# Fitting a Helical Minibinder to a DUF3617 Family Protein

The target is a DUF3617 family protein from Sphingomonas; the sequence used here may be one domain of it. The surface the binder covers is mostly nonpolar. Leu29, Ala33, Ala36 and Leu38 form one greasy stretch, with Ala7 and Leu10 forming another. Polar features lie around them: the exposed backbone near Gly26, the acidic side chains of Glu30, Asp108 and Asp110, and the basic Arg111.

The binder is an 87-residue minibinder that meets this surface with its second and third helices. Helix 2 supplies mainly nonpolar side chains, including Leu29, Phe32, Tyr39 and Ile50. Helix 3 supplies mainly charged ones, including Asp68, Arg71, Arg78, Arg81 and Arg82. Every structure and binding effect described here is computed, not measured.

Target sequence: MRWLVLALLLDGCGGPATSAADDSAGAQLEAAATRAGLVADPKGSIQGSWARDTDRLCVVESGSGASRIGVTVDYGEGQGCTASGTVSRSGDRLRVAFAGCRFEARFDGDRIRFPADLPTDCEKLCTGRASLAALSVDRLSDSRSEAGALRSAKGALLCGG

Starting binder, the first reference: NALDEAFEELLIAVENLRKAVPKFGDEKLKEFYQETLDYVAGAKGLVKAINASNSPDKEEAAEALTADIRRVRRVVERAIRRHEAQQ

Folding the sequences together gives this model.
């Protein structure tokens, strides 16, 4: 049912069915797109190997604690970023904690995005003109073993043990 | 206002979806496009009604519809991106 047509409750009384996230016309359209396989489930796992261009990111989920997250960015000319740390999730929000660098990223089912404005302390993870700001990556694989194999330019595992 | 801006952004995304349908030839994407047109028609009517309303609930309704429109815009953009990634 398209609750959008009923939002005229502006003029009515009688228990407005506020556009609750799960019942709104937009939520119904998202659910239909998900069922048709046109988009990934936004409530799905974030575990996996992620990439865009030369940017790489890994997530390895922990059974009961904060998950592991790692990122490597290569701007060429020895410029890049490398970080490993933890991530915790609340809905579509990812609380990322690298050494000295904490921020909130977004996950929409298909893409992880870092904010355009990162704390200045996050610059310590990068050299030259490289930055983690506005990083945007798509899932390559949901494989735990592939996620755990991501290495920095110097060969250190970012999400592995 | 935020509501009008959200609706304009949705129209842009839906136009991009219209262009994508023949490019990818996916029947499910075509059906989804038709559903987004139905959504746009309904949303347009609600945007107009809210903008004309003198109800004390106007601001709350505008905020809720804005969020819903933005949700649909993101779904449309994600569907296009996913098809492009599969090419």
């Amino acid at each position: 049912m398209r609750w959008l047509v009923l939002a005229l409750l502006l003029d009515g009384c009688g228990g407005p069915a506020t556009s609750a996230a799960d019942d709104s016309a937009g939520a119904q359209l998202e659910a239909a797109a998900t069922r048709a396989g046109l988009v990934a489930d936004p409530k799905g796992s974030i575990q996996g190997s992620w990439a865009r261009d030369t940017d790489r990111l890994c997530v390895v989920e922990s059974g009961s604690g904060a998950s592991r997250i790692g990122v490597t960015v290569d701007y060429g000319e020895g410029q890049g970023c490398t970080a490993s740390g933890t991530v915790s999730r609340s809905g579509d929000r990812l609380r990322v904690a690298f050494a000295g660098c904490r921020f909130e990223a977004r996950f929409d089912g298909d893409r992880i995005r870092f904010p355009a404005d990162l704390p200045t302390d996050c610059e310590k993870l990068c050299t030259g003109r490289a930055s983690l700001a506005a990083l945007s990556v798509d899932r390559l694989s949901d494989s735990r073993s592939e996620a755990g194999a991501l290495r920095s330019a110097k060969g250190a595992l970012l999400c592995g043990g | 206002n935020a509501l009008d801006e959200a609706f304009e952004e949705l129209l842009i995304a839906v136009e991009n979806l219209r262009k994508a349908v023949p490019k990818f030839g996916d029947e499910k994407l075509k059906e989804f496009y038709q559903e987004t047109l139905d959504y746009v028609a309904g949303a347009k009517g609600l945007v107009k009604a809210i903008n004309a309303s003198n109800s004390p609930d106007k601001e709350e309704a505008a905020e809720a519809l804005t969020a819903d429109i933005r949700r649909v815009r993101r779904v449309v953009e994600r569907a296009i991106r996913r098809h492009e990634a599969q090419q």

Each variant is compared with the reference, the best design so far.

## Glutamate in place of Ala49, asparagine in place of Arg82

If this double variant is tested, it is predicted to come out ahead of the reference. Position 49, on helix 2, has no steady target contact before or after. On helix 3, Arg82 packs against the target's Val39 and forms a salt bridge with its Asp110. Asn82 instead hydrogen-bonds to the backbone of target Leu38 and to Asp110. A short, polar, uncharged side chain plausibly suits this spot, though the pair does not show which replacement matters. Both are carried into the new reference.

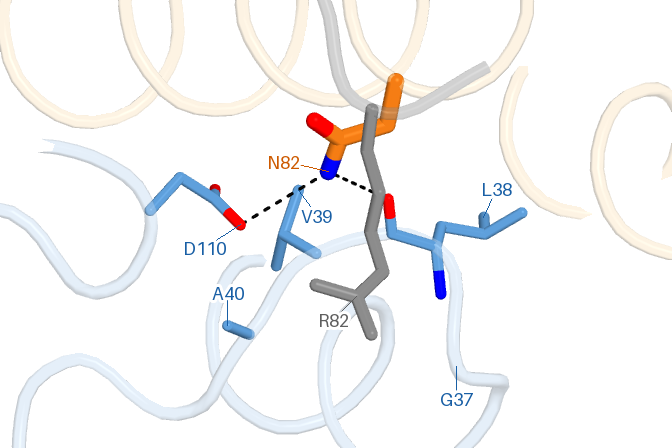
Asparagine in place of Arg82, near target residues Leu38, Val39 and Asp110; the old side chain is gray, the new one orange and the target's residues blue. Only one of the repeated predictions is pictured each time, with dashes for its possible hydrogen bonds; only those that persist from model to model count as bonds in the text.

## Tyrosine in place of Arg78

For this variant, the predicted strength of binding shrinks greatly. In the reference, Arg78 on helix 3 forms salt bridges with the target's Glu30 and Asp110, packs on Val39 and Asp108, and hydrogen-bonds to the backbone of Ala40 and Asp108. With Tyr78, the model finds no placement reliable enough to read contacts from. The likely reason is charge: tyrosine has no positive charge to offer this acidic neighborhood. The reference is unchanged.

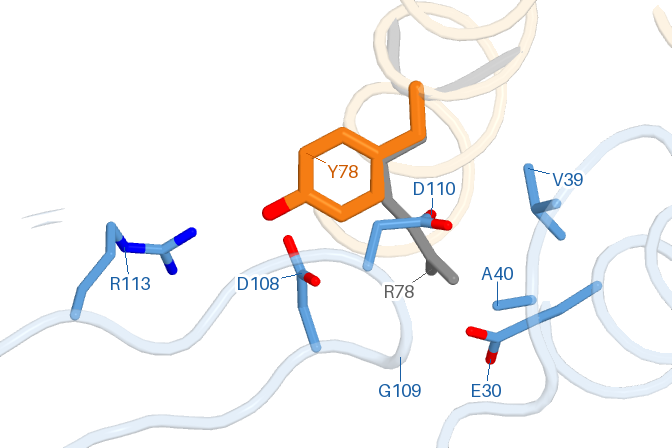
Tyrosine in place of Arg78, laid onto the earlier design's pose, near target residues Glu30, Asp108 and Asp110.

## Arginine in place of Tyr39

With this replacement, the binder is predicted to bind the target worse. Tyr39, on helix 2, packs on the target's Ala25 and Leu29. Arg39 keeps both contacts and adds packing and a hydrogen bond to target Gln28. Elsewhere, binder Asp68 and Val75 gain contacts, while Lys28 loses Ala36 and Val72 loses Gly26. The contact list alone does not explain the loss. One inference is that a charged side chain is poorly suited to the nonpolar Ala25 and Leu29. Tyr39 stays in the reference.

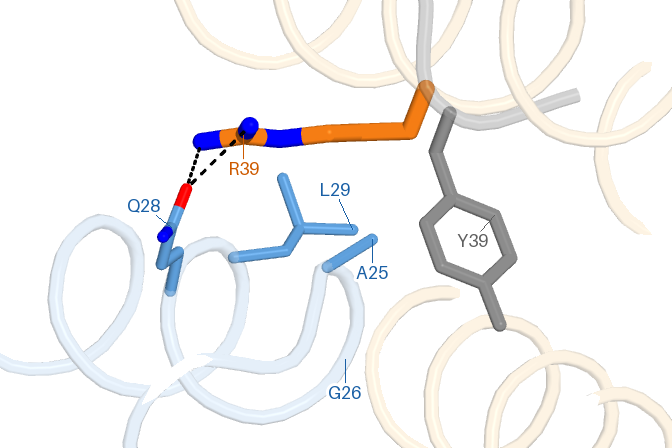
Arginine in place of Tyr39, near target residues Ala25, Gln28 and Leu29.

## Alanine in place of Tyr39, serine in place of Asp68

Due to this pair, the modelled interaction is severely undermined. Tyr39 packs on the target's Ala25 and Leu29. Asp68, on helix 3, hydrogen-bonds to target Ser24 and to the backbone of Gly26. No trustworthy arrangement emerges for the variant, so its new contacts are unknown. Alanine is much smaller than tyrosine, and serine lacks aspartate's charge; either change could plausibly hurt, and the two cannot be separated here. Neither is kept.

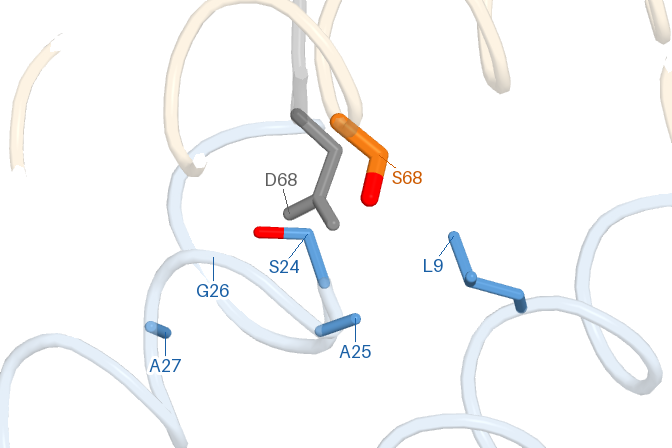
Serine in place of Asp68, near target residues Ser24, Ala25 and Gly26.

## Tryptophan in place of Glu35, aspartate in place of Glu60

In this variant, recognition of the target is predicted to be intact, about level with the reference. Glu35, on helix 2, forms a salt bridge with the target's Arg2, whereas Trp35 packs on Ala32. Position 60, on helix 3, has no steady target contact with either residue. Exchanging a charge pair for nonpolar packing may simply balance out. With no predicted gain, the reference stays as it was.

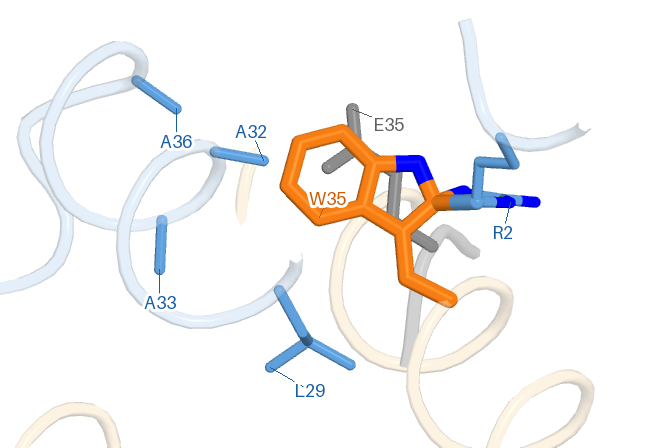
Tryptophan in place of Glu35, near target residues Arg2, Leu29 and Ala32.

## Leucine in place of Phe32, phenylalanine in place of Asp68

The entry for this pair lists its predicted effect on binding as strongly unfavorable. Phe32, on helix 2, packs on the target's Leu29, Ala33 and Leu38, while Asp68 hydrogen-bonds to Ser24 and the backbone of Gly26. The variant's pose is too uncertain to interpret. Phenylalanine at 68 cannot replace aspartate's side-chain hydrogen bonds, and leucine at 32 gives up an aromatic ring. Those are plausible causes, but their shares are unknown. Both original residues remain.

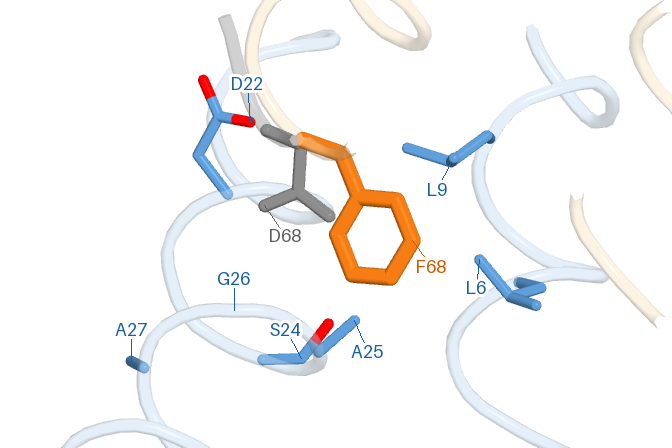
Phenylalanine in place of Asp68, near target residues Ser24, Ala25 and Gly26.

## Histidine in place of Val75

If this variant is tested, it is predicted to come out far behind the reference. Val75, on helix 3, packs on the target's Glu30. For His75, the model offers no pose firm enough to show what replaces that contact. Histidine is larger and more polar than valine, which may be what this position tolerates poorly. Still, the single contact lost does not account for so large a drop. Val75 is retained.

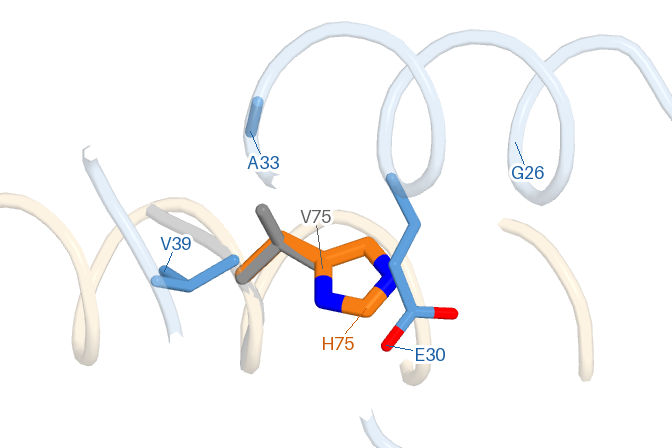
Histidine in place of Val75, laid onto the earlier design's pose, near target residues Gly26, Glu30 and Ala33.

## Tryptophan in place of Arg71

For this variant, the predicted strength of binding shrinks. Arg71, on helix 3, packs on the target's Gly26 and Ala27, hydrogen-bonds to the backbone of Ala21 and forms a salt bridge with Glu30. Trp71 keeps only Glu30, through packing and a hydrogen bond. The loss of a positive charge facing an acidic residue is a reasonable explanation. Arg71 remains in the reference.

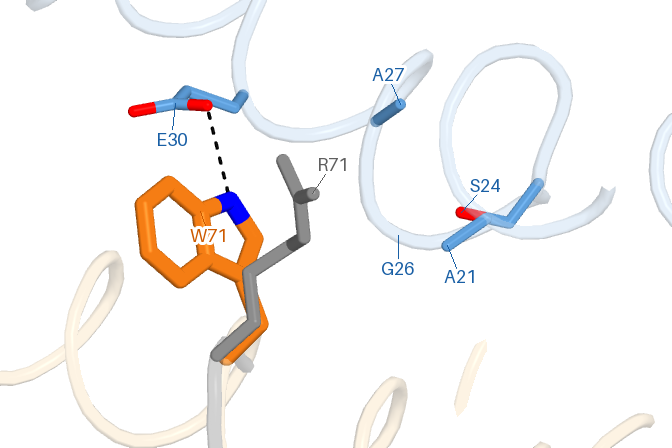
Tryptophan in place of Arg71, near target residues Ala21, Gly26, Ala27 and Glu30.

## Tyrosine in place of Arg81

With this replacement, the binder is predicted to bind the target better. Arg81, on helix 3, forms a salt bridge with the target's Asp108 but also lies close to Arg111, which carries the same charge. Tyr81 still packs on Arg111 and hydrogen-bonds to Arg52 and Asp138. Meanwhile, binder Arg78 picks up a salt bridge with Asp108, and the backbone of binder Asp38 hydrogen-bonds to target Trp3. Removing the like charge beside Arg111 probably helps. Tyr81 joins the reference.

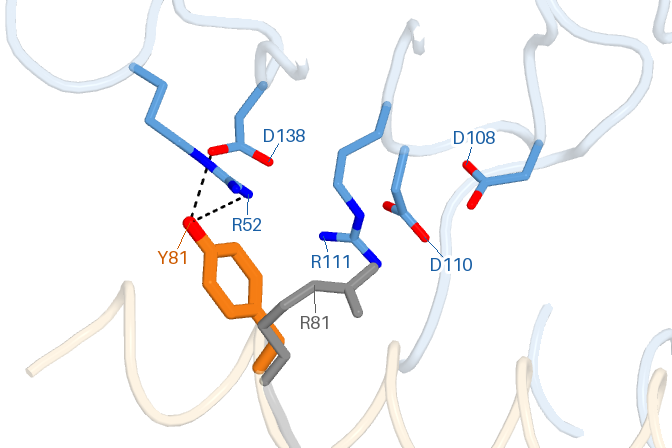
Tyrosine in place of Arg81, near target residues Arg52, Asp108, Arg111 and Asp138.

## Tyrosine in place of Arg71

Due to this replacement, the interaction is predicted to be undermined. Arg71 packs on the target's Gly26 and Ala27 and forms a salt bridge with Glu30. Tyr71 packs on Gly26 and Glu30 and hydrogen-bonds to Glu30, but loses Ala27. Farther away, the Asp38 backbone bond to Trp3 and Tyr39's packing on Leu29 also disappear. As with tryptophan, the missing positive charge is a likely cause. Arg71 stays.

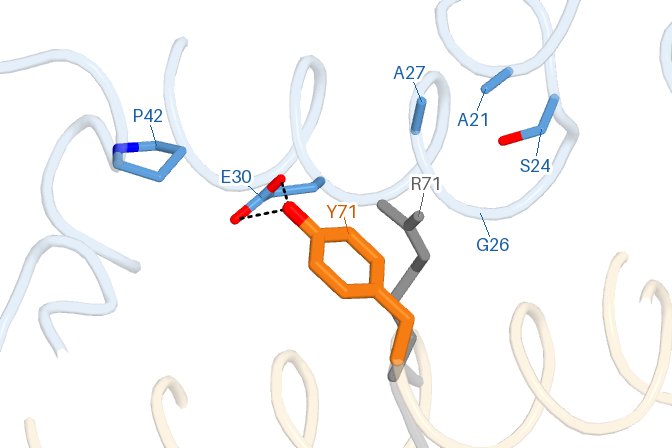
Tyrosine in place of Arg71, near target residues Gly26, Ala27 and Glu30.

## Phenylalanine in place of Leu46, arginine in place of Ala85

In this variant, recognition of the target is predicted to be better. Leu46, on helix 2, packs on the target's Trp3; Phe46 packs on Trp3, Leu6 and Ala7. Near the end of helix 3, Ala85 has no steady target contact, whereas Arg85 packs on Asp138 and forms a salt bridge with it. The Asp38 backbone bond to Trp3 is lost. Broader nonpolar packing and a new pairing of opposite charges both look helpful, but the gain cannot be divided between them. Both replacements enter the reference.

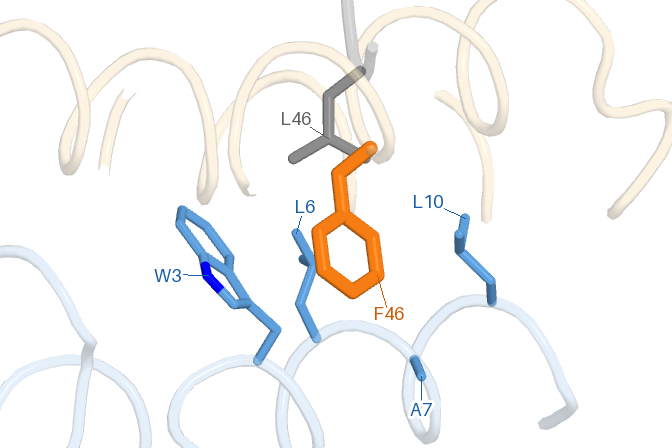
Phenylalanine in place of Leu46, near target residues Trp3, Leu6 and Ala7.

## Arginine in place of Asn82

The entry for this variant lists its predicted effect on binding as unfavorable. It restores the starting design's residue at position 82. Asn82 hydrogen-bonds to the backbone of target Leu38 and to Asp110; Arg82 instead packs on Val39 and forms a salt bridge with Asp110. Here position 82 changes alone, so the result supports asparagine itself. The inference is that asparagine's polar contacts are worth more than arginine's charge here. Asn82 is kept.

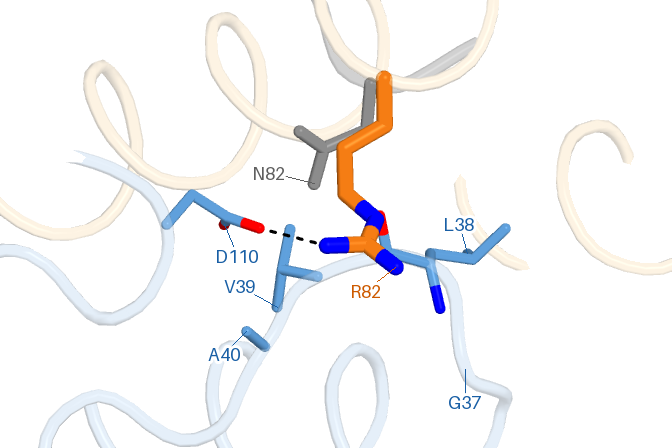
Arginine in place of Asn82, near target residues Leu38, Val39 and Asp110.

## Tryptophan in place of Glu35, phenylalanine in place of Ala79

If this pair is tested, it is predicted to come out behind the reference. Glu35 makes only light contact with the target's Arg2, Leu29 and Ala32, while Trp35 packs on Ala32. On helix 3, Ala79 lightly meets Leu38 and Val39, and Phe79 packs on Leu38. Yet binder Leu29 loses Leu38, and Phe32 loses Leu29 and Ala33. The bulk of Phe79 may disturb this packing, but the pair leaves that unproven. Neither replacement is carried forward.

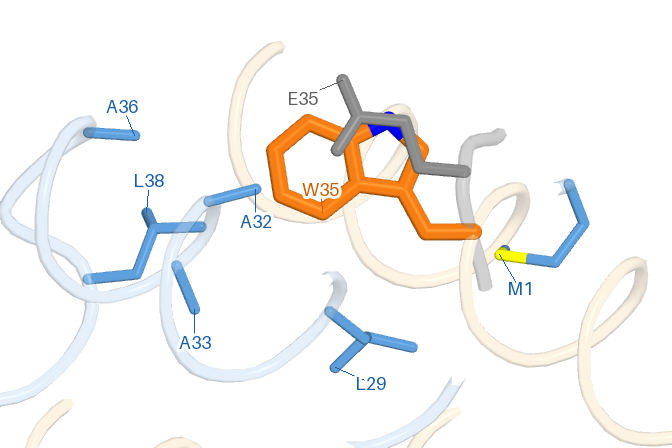
Tryptophan in place of Glu35, near target residues Leu29, Ala32 and Ala33.

## Lysine in place of Glu27, tyrosine in place of Arg71

For this variant, the predicted strength of binding shrinks. Position 27, on helix 2, has no steady target contact with either residue. Tyr71 again packs on the target's Gly26 and Glu30 and hydrogen-bonds to Glu30, without Arg71's salt bridge or its packing on Ala27. Binder Glu60 gains packing on Leu9, while Tyr81 loses its packing on Asp138. The lost charge at position 71 is a plausible cause, though lysine's share is unknown. The reference stands.

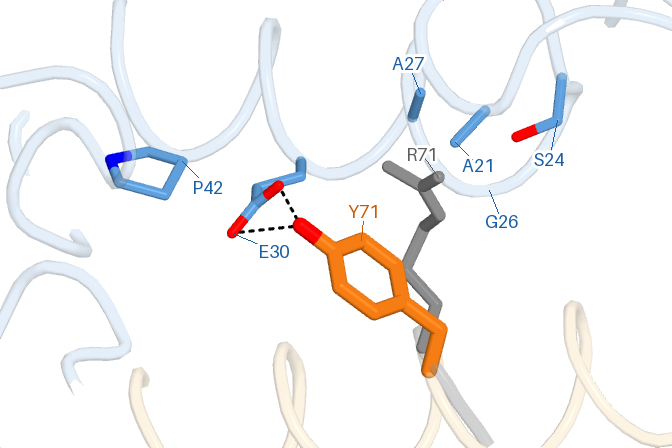
Tyrosine in place of Arg71, from the variant that also carries lysine in place of Glu27, near target residues Gly26, Ala27 and Glu30.

## Leucine in place of Tyr39, tyrosine in place of Arg71

With these replacements, the binder is predicted to bind the target about equally well. Tyr39 packs on the target's Trp3, Ala25 and Leu29. Leu39 packs on Met1, Trp3 and Leu29, and its backbone hydrogen-bonds to Trp3. Tyr71 packs on Gly26, Ala27 and Glu30 and hydrogen-bonds to Glu30. Asp68 gains contacts with Trp3, Ser24 and Ala25, but Phe46, Ile50 and Leu65 each lose one. Leucine's nonpolar character suits its neighbors and may offset the change at 71. The reference is not replaced.

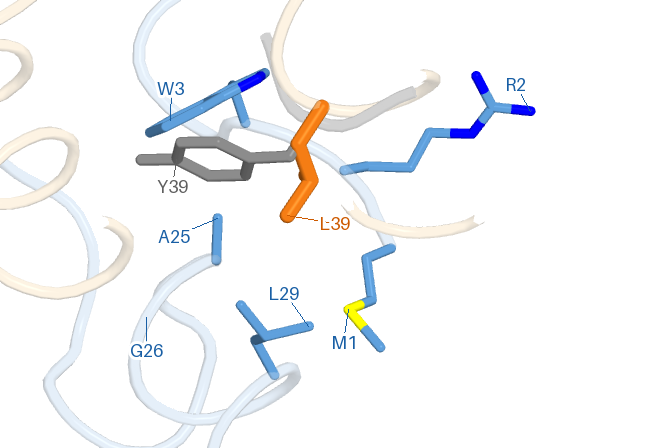
Leucine in place of Tyr39, near target residues Met1, Trp3, Ala25 and Leu29.

## Leucine in place of Glu35

Due to this replacement, the predicted interaction is essentially undisturbed. Glu35 lightly touches the target's Arg2, Leu29 and Ala32; Leu35 touches Leu29 and Ala32 just as lightly. With so little contact on either side of the exchange, a small effect is unsurprising. Glu35 remains in the reference.

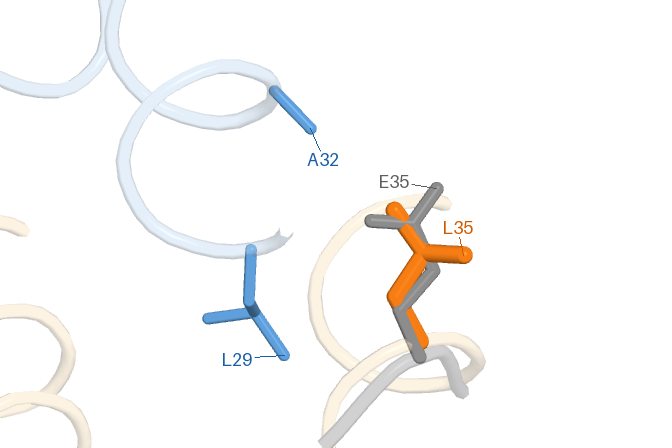
Leucine in place of Glu35, near target residues Leu29 and Ala32.

## Tyrosine in place of Arg71, serine in place of Val72

In this variant, recognition of the target is predicted to be poorer. Tyr71 packs on the target's Gly26 and Glu30 and hydrogen-bonds to Glu30, losing the salt bridge and Ala27. Next to it on helix 3, Val72 packs on Gly26 and Leu29, while Ser72 makes only slight contact with them. New packing by Glu35 on Ala32 and by Ala79 on Leu38 does not make up the difference. Serine is smaller and more polar than valine, a plausible handicap beside Leu29, but the two effects remain entangled. Neither is kept.

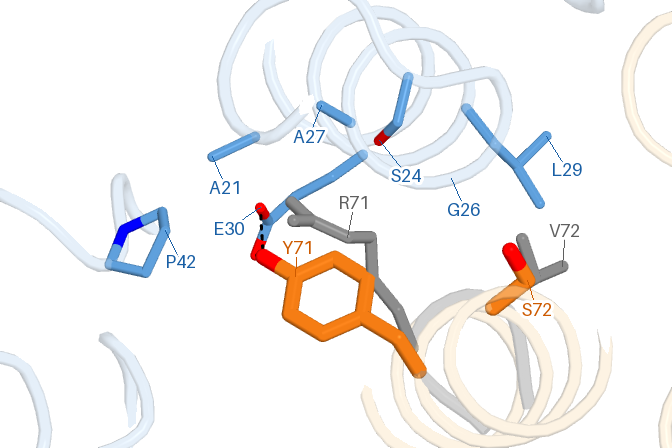
Tyrosine in place of Arg71 and serine in place of Val72, near target residues Gly26, Ala27, Leu29 and Glu30.

## The final design

The best design overall is the reference carrying Glu49, Asn82, Tyr81, Phe46 and Arg85. It is predicted to bind far better than the starting binder, and its modelled interface is confident.

Final binder: NALDEAFEELLIAVENLRKAVPKFGDEKLKEFYQETLDYVAGAKGFVKEINASNSPDKEEAAEALTADIRRVRRVVERAIYNHERQQ

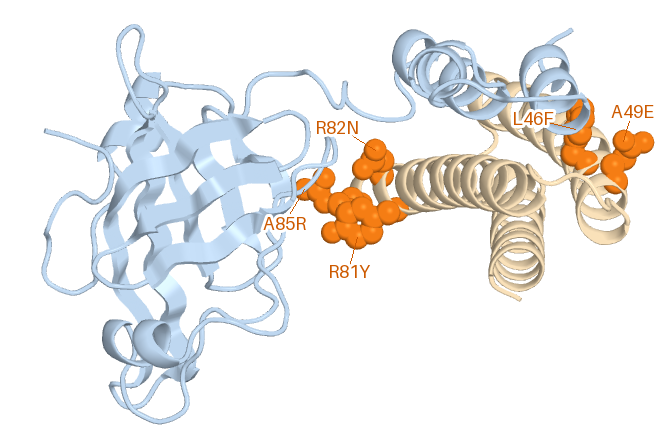
The whole final complex, with the target in pale blue, the binder in pale orange and the side chains that differ from the start as orange spheres.

## What this target wants from a binder

On helix 2, the predictions favor nonpolar side chains facing the target's nonpolar surface. Phe46 reaches Trp3, Leu6 and Ala7, and Phe32 covers Leu29, Ala33 and Leu38. Position 39 favors tyrosine over arginine; leucine may also serve, though it was modelled only alongside a change at 71. Position 35 tolerates glutamate, leucine and probably tryptophan, so it offers little leverage.

On helix 3, the predictions favor matching each polar feature individually. Arg78 is best left as arginine, facing Glu30, Asp108 and Asp110. Arg71 is also preferred: tryptophan and tyrosine each fare worse alone, and tyrosine only draws level when Leu39 accompanies it. Asp68 appears valuable for its bonds to Ser24 and the Gly26 backbone, although its replacements always came with another change. Val75 should stay small and nonpolar rather than become histidine, and Val72 probably should not become serine.

More positive charge is not always better. Near Arg111, tyrosine is favored over arginine at position 81, and asparagine is favored over arginine at 82, beside the Leu38 backbone and Asp110. At 85, arginine facing Asp138 looks useful, but it arrived together with Phe46. Above all, the predictions advise against removing the positive charge that faces Glu30, placing charge against Ala25 and Leu29, or adding bulk at position 79 without checking the packing around Leu38.